# Side-chain chemistry of a minibinder against a CopG-family protein

A helical surface that mixes hydrophobic and charged side chains poses a double problem: a binder has to cover the greasy parts while accommodating the charges beside them. Here that surface belonged to a bacterial ribbon-helix-helix protein of the CopG family. All structures and outcomes below were computed, and none was measured experimentally.

Target sequence: MKRPRVPVTVSVPSELAVRFEKLAKTEAKNKSQLFRDMFTAYEQRRREEEFHRLQRYGVRQARKKGLVTEAEVEALVLQGR

Starting binder, 93 residues: MTVIEKARRAFEILASKEQSEEGKEHLKVISESINDFAEHRAAGSPPRVLYDWLLLIMFLMIKLIEQMPEPDEELDGLMDGLREDLREIKAMM

Structure prediction before any mutation:
Amino acid sequence: MKRPRVPVTVSVPSELAVRFEKLAKTEAKNKSQLFRDMFTAYEQRRREEEFHRLQRYGVRQARKKGLVTEAEVEALVLQGR
Amino acid sequence: MTVIEKARRAFEILASKEQSEEGKEHLKVISESINDFAEHRAAGSPPRVLYDWLLLIMFLMIKLIEQMPEPDEELDGLMDGLREDLREIKAMM
């Protein structure tokens, strides 16, 4: 594909479409710019959820070793020097 | 080697030596987390985010390393390189 831009068509409730267009104008953005910003924010939220899952797993593993704080975990990881 | 290449190679060595079901589940978490870390790095995520991911990945790897009956010289070298990468990321925070 030589051109990176493609149309994306979605069906949304009319009041959402009105709010979307109003927000784009308020922020001096076209629809594509606002869509990209919204998608980026959604991706960031998903990635935060993925990290929280890893963090909860890590907390359980740290408790098995008697480690309580992030500083204790950091010290363990970095002590190889 | 890049930080991603070092992490994946360290994972491969650990995976080649693990036989328990608990250890295999632990390795699955590590593998998924390395992929997530790689996505964050490619997306240009802030150093704080990269640090938090790498720190936890390395912590989980160290748990498996402690359970190894014999040390692995290549793995130890990879972990030293990853510690240096972690320090570099921390300096950018």

Each mutant was made from the baseline, the best design up to that point, and compared with it. Only mutants predicted to improve on it were carried forward.

## 1. L56D

The binder carrying L56D was predicted to underperform the baseline by a wide margin. L56, on binder helix 3, had rested against target F51, L54 and Q55, and the mutant could not be placed reliably. Burying a carboxylate among hydrophobic side chains was probably too costly.

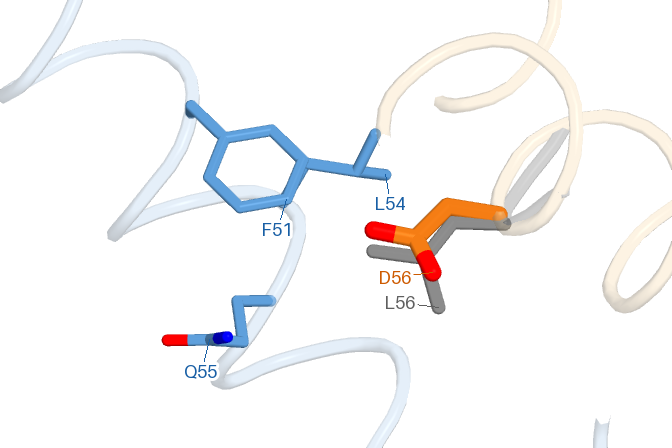
L56D laid onto the baseline pose, with the old side chain gray, the new one orange, and target F51, L54 and Q55 blue. In every panel, a dashed line is a polar contact in that particular model; the text counts only contacts that most of the models share.

## 2. V29W and E66D

With V29W and E66D, the binder was computed to perform like the baseline. On helix 2, W29 kept valine's contact with target Y57 and also reached target R53 and L54. On helix 3, D66 preserved the salt bridge to target K65 and added one to target R81. The extra contacts brought no evident benefit.

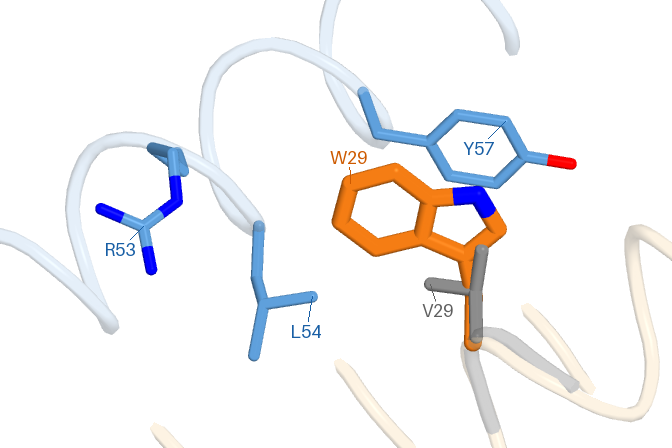
V29W beside target R53, L54 and Y57.

## 3. S33W and K63T

The predicted effect of S33W with K63T was weaker binding. S33 on helix 2 had touched target L54, while K63 on helix 3 had hydrogen-bonded to target Q61 and lain against target K65. The mutant's placement was uncertain. Tryptophan may have been too bulky or threonine too short, but their effects could not be separated.

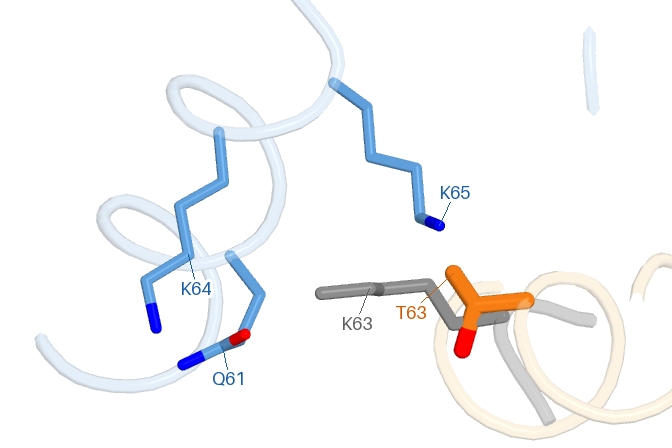
K63T near target Q61, K64 and K65.

## 4. F59I

In terms of predicted binding, F59I was a large step backward. The F59 ring on helix 3 had nestled among target Q61, A62, K65, L67, V73 and L76. No dependable complex emerged with isoleucine, whose branching next to the backbone may have fitted this pocket poorly despite its hydrophobicity.

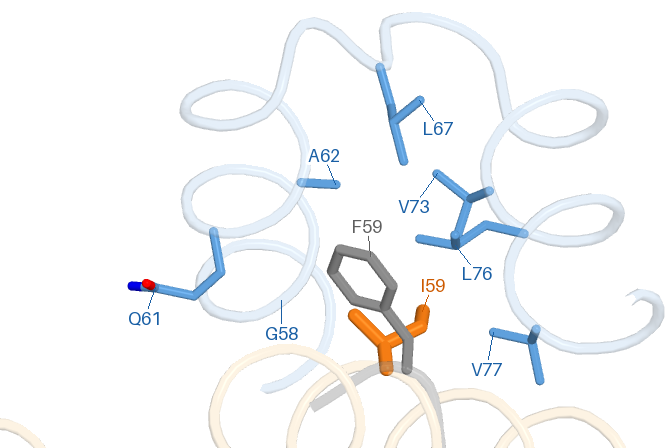
F59I among target G58, Q61, A62, L67, V73, L76 and V77.

## 5. E22I

Were the binder to take on E22I, the expected result would be a large loss of binding. E22 on helix 2 had formed a salt bridge with target K64, which isoleucine could not make. The mutant had no convincing bound arrangement, and that bridge alone did not clearly explain so large a drop.

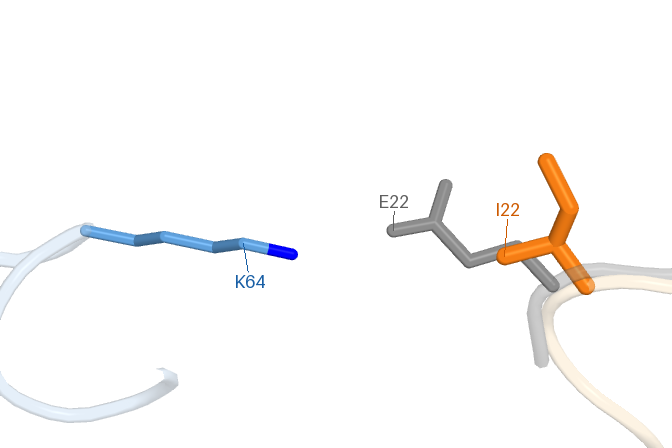
E22I laid onto the baseline pose beside target K64.

## 6. V29I and Y51E

For modelled binding, V29I with Y51E was very harmful. V29 had touched target Y57, and Y51 on helix 3 had leaned on target E74 and hydrogen-bonded to it. The new contacts could not be established. Repulsion between binder E51 and target E74 was a plausible cause, although V29I could not be excluded.

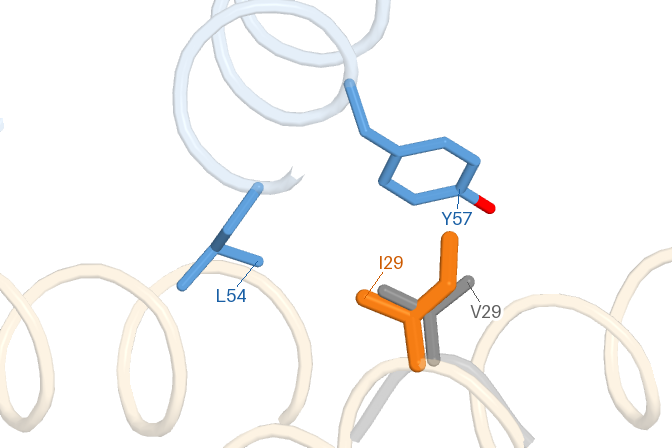
V29I laid onto the baseline pose near target L54 and Y57.

## 7. R87K

The binder carrying R87K matched the baseline in predicted binding. R87 on helix 4 had hydrogen-bonded to the backbone of target L78, whereas lysine simply lay against that residue. Binder F59 also lost touch with target L67. Both lost interactions appeared dispensable.

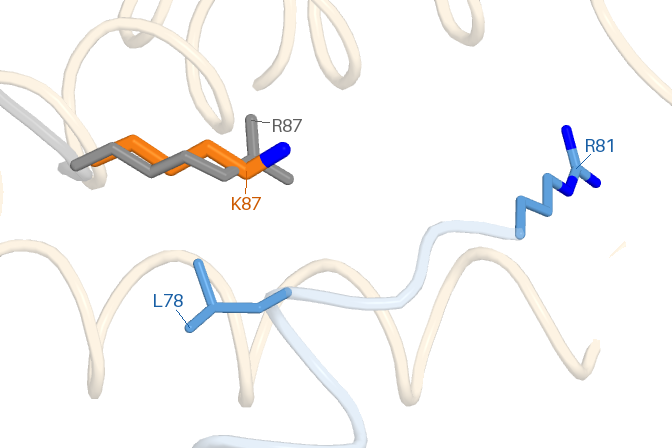
R87K beside target L78 and R81.

## 8. R83N

With R83N, the binder was computed to fall far below the baseline. R83 on helix 4 had donated a hydrogen bond to the backbone of target V77 and stretched along target L78 and G80. Asparagine probably lacked the reach to replace it, and no trustworthy binding mode was found.

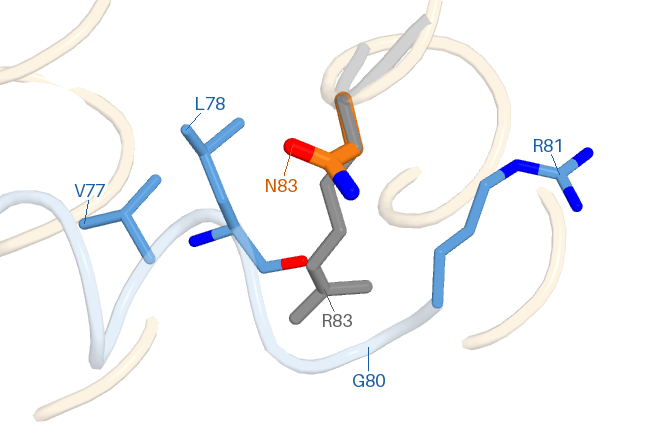
R83N laid onto the baseline pose near target V77, L78, G80 and R81.

## 9. A43W and M58I

A43W with M58I was predicted to make binding neither stronger nor weaker. A43 on helix 2 had grazed target R47, and tryptophan found no lasting partner. On helix 3, I58 covered target V77 as methionine had. Other contacts shifted both ways: binder L55 reached target V73, for example, while binder K63 lost its hydrogen bond to target Q61.

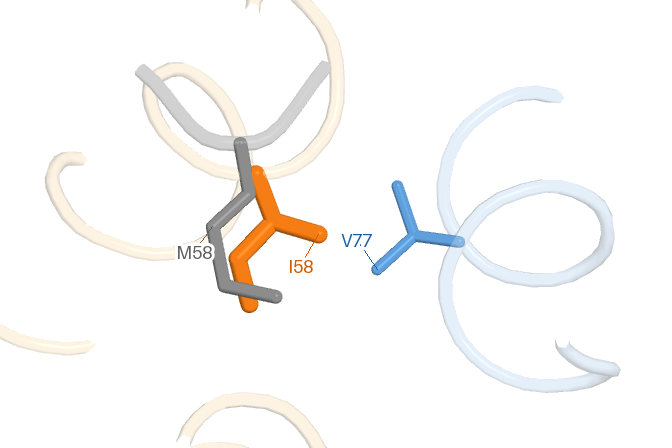
M58I beside target V77.

## 10. L60N

In terms of computed binding, L60N was a major setback. L60 on helix 3 had sat against target Y57 and Q61, and the mutant had no well-defined position on the target. A polar amide was probably a poor substitute for leucine against the tyrosine ring.

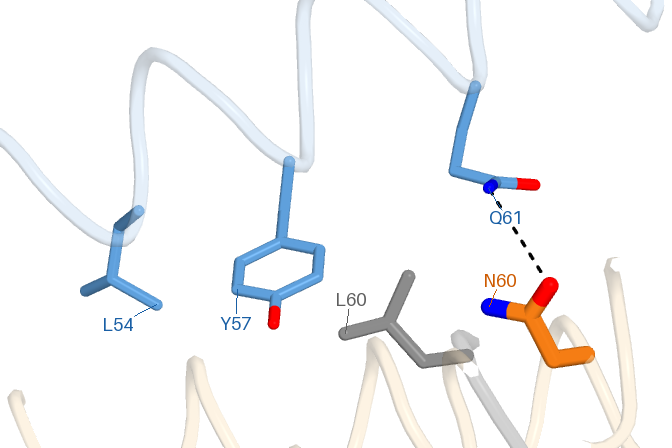
L60N near target L54, Y57 and Q61.

## 11. D36A

Giving the binder D36A produced a large predicted improvement in binding. D36 on helix 2 had held its negative charge close to target E50. Alanine only brushed that residue, so the gain probably came from relieving repulsion.

Among other shifts, binder E32 gained a salt bridge to target R53, and binder E25 met target Y57. Binder E22 lost its bridge to target K64, suggesting that this pairing was not essential. The mutant became the baseline.

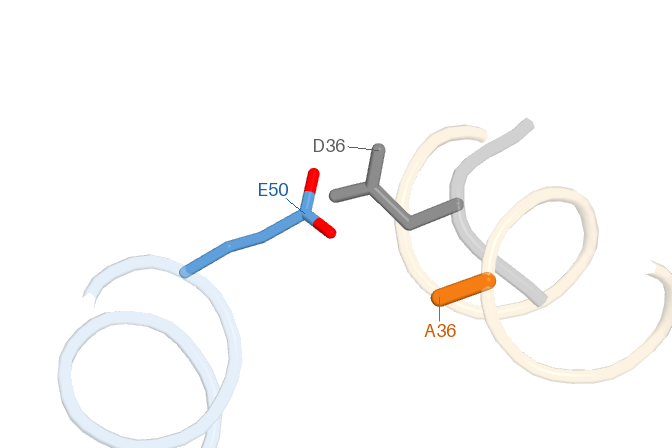
D36A beside target E50.

## 12. L60A and R87Y

For predicted binding, L60A with R87Y was severely damaging. In the baseline, L60 contacted target Y57 and Q61, and R87 rested on target L78. The mutant gave no reliable complex. Alanine may have left a gap, consistent with the result for L60N, but R87Y could also have contributed.

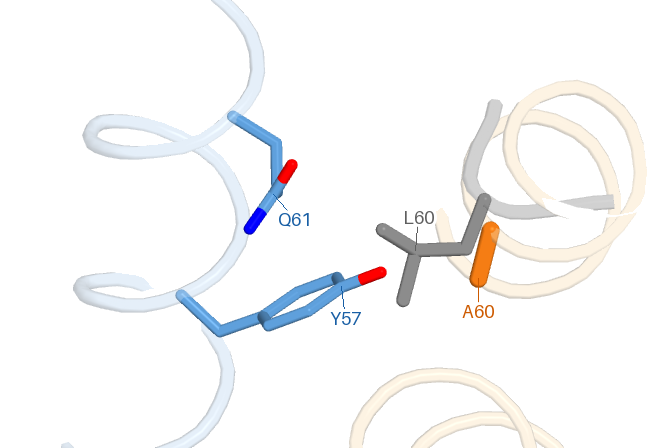
L60A near target Y57 and Q61.

## 13. F59Y and E66W

The binder carrying F59Y and E66W greatly underperformed the baseline in modelled binding. Y59 stayed in the pocket and hydrogen-bonded to the backbone of target Q61, while W66 traded the salt bridge with target K65 for contact with target L76. Binder positions 59 and 63 also parted from target K65. Either burying a hydroxyl or losing the charge pair could have been responsible.

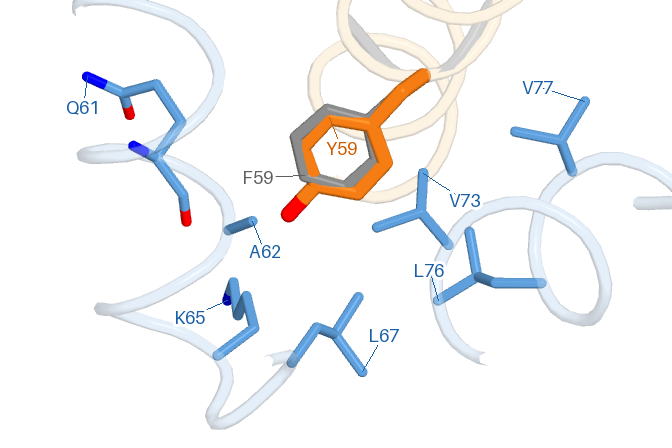
F59Y among target Q61, A62, K65, L67, V73, L76 and V77.

## 14. E32V and L86Y

With E32V and L86Y, the binder was predicted to perform like the baseline. V32 still touched target L54 and removed a negative charge near target E50, but gave up the salt bridge to target R53. On helix 4, Y86 kept leucine's contact with target L78 and added a hydrogen bond to target E74. Gains and losses may have cancelled.

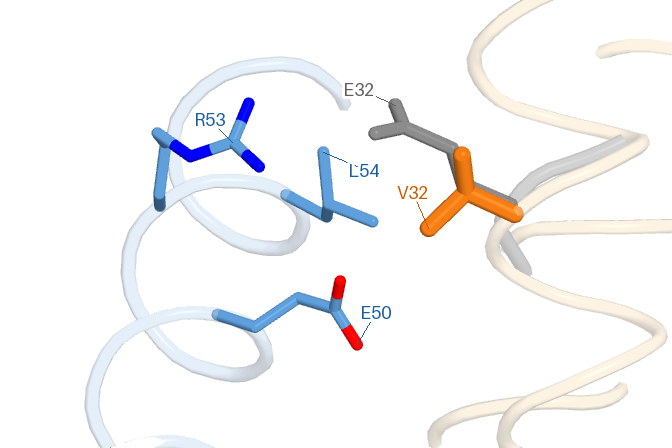
E32V beside target E50, R53 and L54.

## 15. D52K and W53L

The expected effect of D52K with W53L, both on helix 3, was stronger binding. D52 had sat near the like charge of target E70. Lysine formed a salt bridge there, stayed against target F51 and made a backbone hydrogen bond with target Q55. L53 kept tryptophan's contact with target F51 but no longer reached target L54.

Charge reversal was a plausible explanation, although neither mutation was tried alone. Both joined D36A in the baseline.

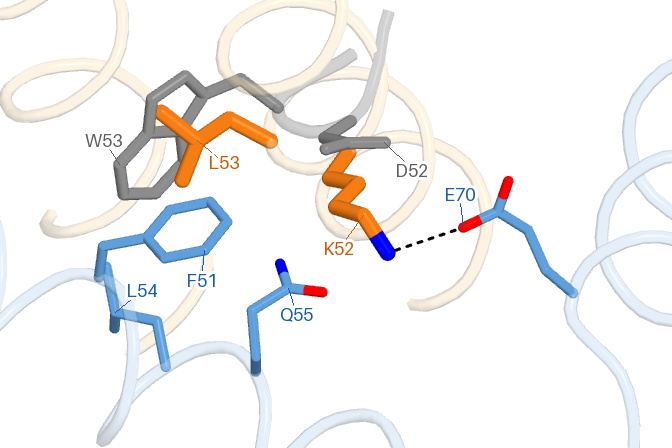
D52K and W53L near target F51, L54, Q55 and E70.

## 16. E25A and F59L

In terms of predicted binding, E25A with F59L was neither a gain nor a loss. On helix 2, A25 only skimmed target Y57, where glutamate had rested. L59 held on to target A62 and V73 but lost target Q61, K65 and L76. In this background, an aromatic ring at binder position 59 seemed unnecessary.

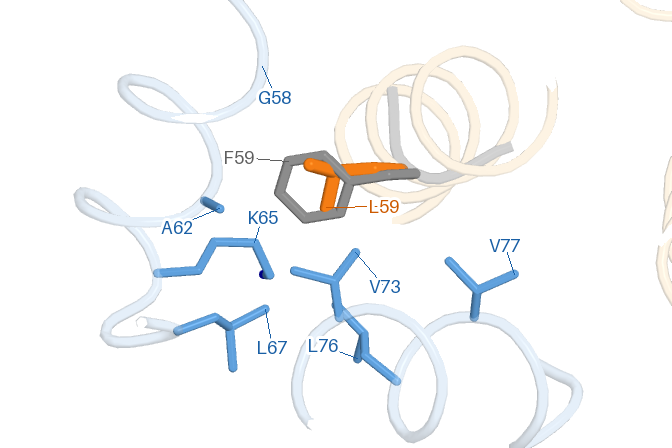
F59L among target G58, A62, K65, L67, V73, L76 and V77.

## 17. Y51H and L55P

Were the binder to take on Y51H and L55P, the predicted result would be weaker binding. H51 kept the hydrogen bond to target E74 but lost contact with target E70. L55 had covered target E70, V73, E74 and V77, whereas proline scarcely reached the last of these. Proline may also have strained helix 3, although the histidine's share remained unknown.

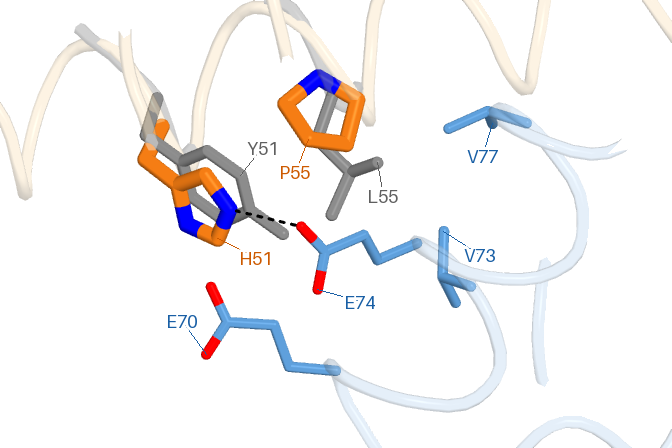
L55P and Y51H near target E70, V73, E74 and V77.

## The final design

The best design carried D36A, D52K and W53L. It was predicted to bind far better than the starting binder, and its interface was modelled with confidence.

Final sequence: MTVIEKARRAFEILASKEQSEEGKEHLKVISESINAFAEHRAAGSPPRVLYKLLLLIMFLMIKLIEQMPEPDEELDGLMDGLREDLREIKAMM

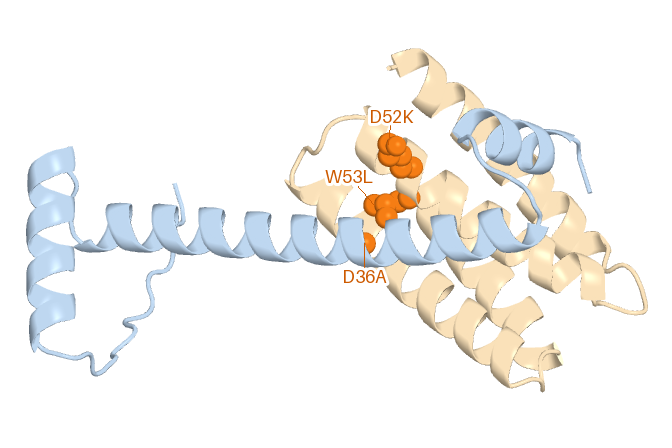
The final complex, with the target pale blue, the binder pale orange, and the side chains from D36A, D52K and W53L as orange spheres.

## What this target wants from a binder

The predictions favored a hydrophobic face on binder helix 3: L56 against target L54, L60 against target Y57, and probably L55 against target V73 and V77. Binder position 59 accepted phenylalanine or leucine. Around that core, they favored the long R83 side chain reaching the backbone of target V77, and E22 for reasons that remained unclear. Support for binder Y51 and K63 came only from paired mutations.

Near target E50 and E70, the better designs shed negative charge, with a small neutral residue at binder position 36 and lysine at 52, alongside leucine at 53. Extra bulk at binder positions 29, 43 and 86 showed no benefit in the pairs tried. The predictions argued against polar replacements for the core leucines, isoleucine at 59, a short side chain at 83 and, less certainly, proline within helix 3 or an acid facing target E74.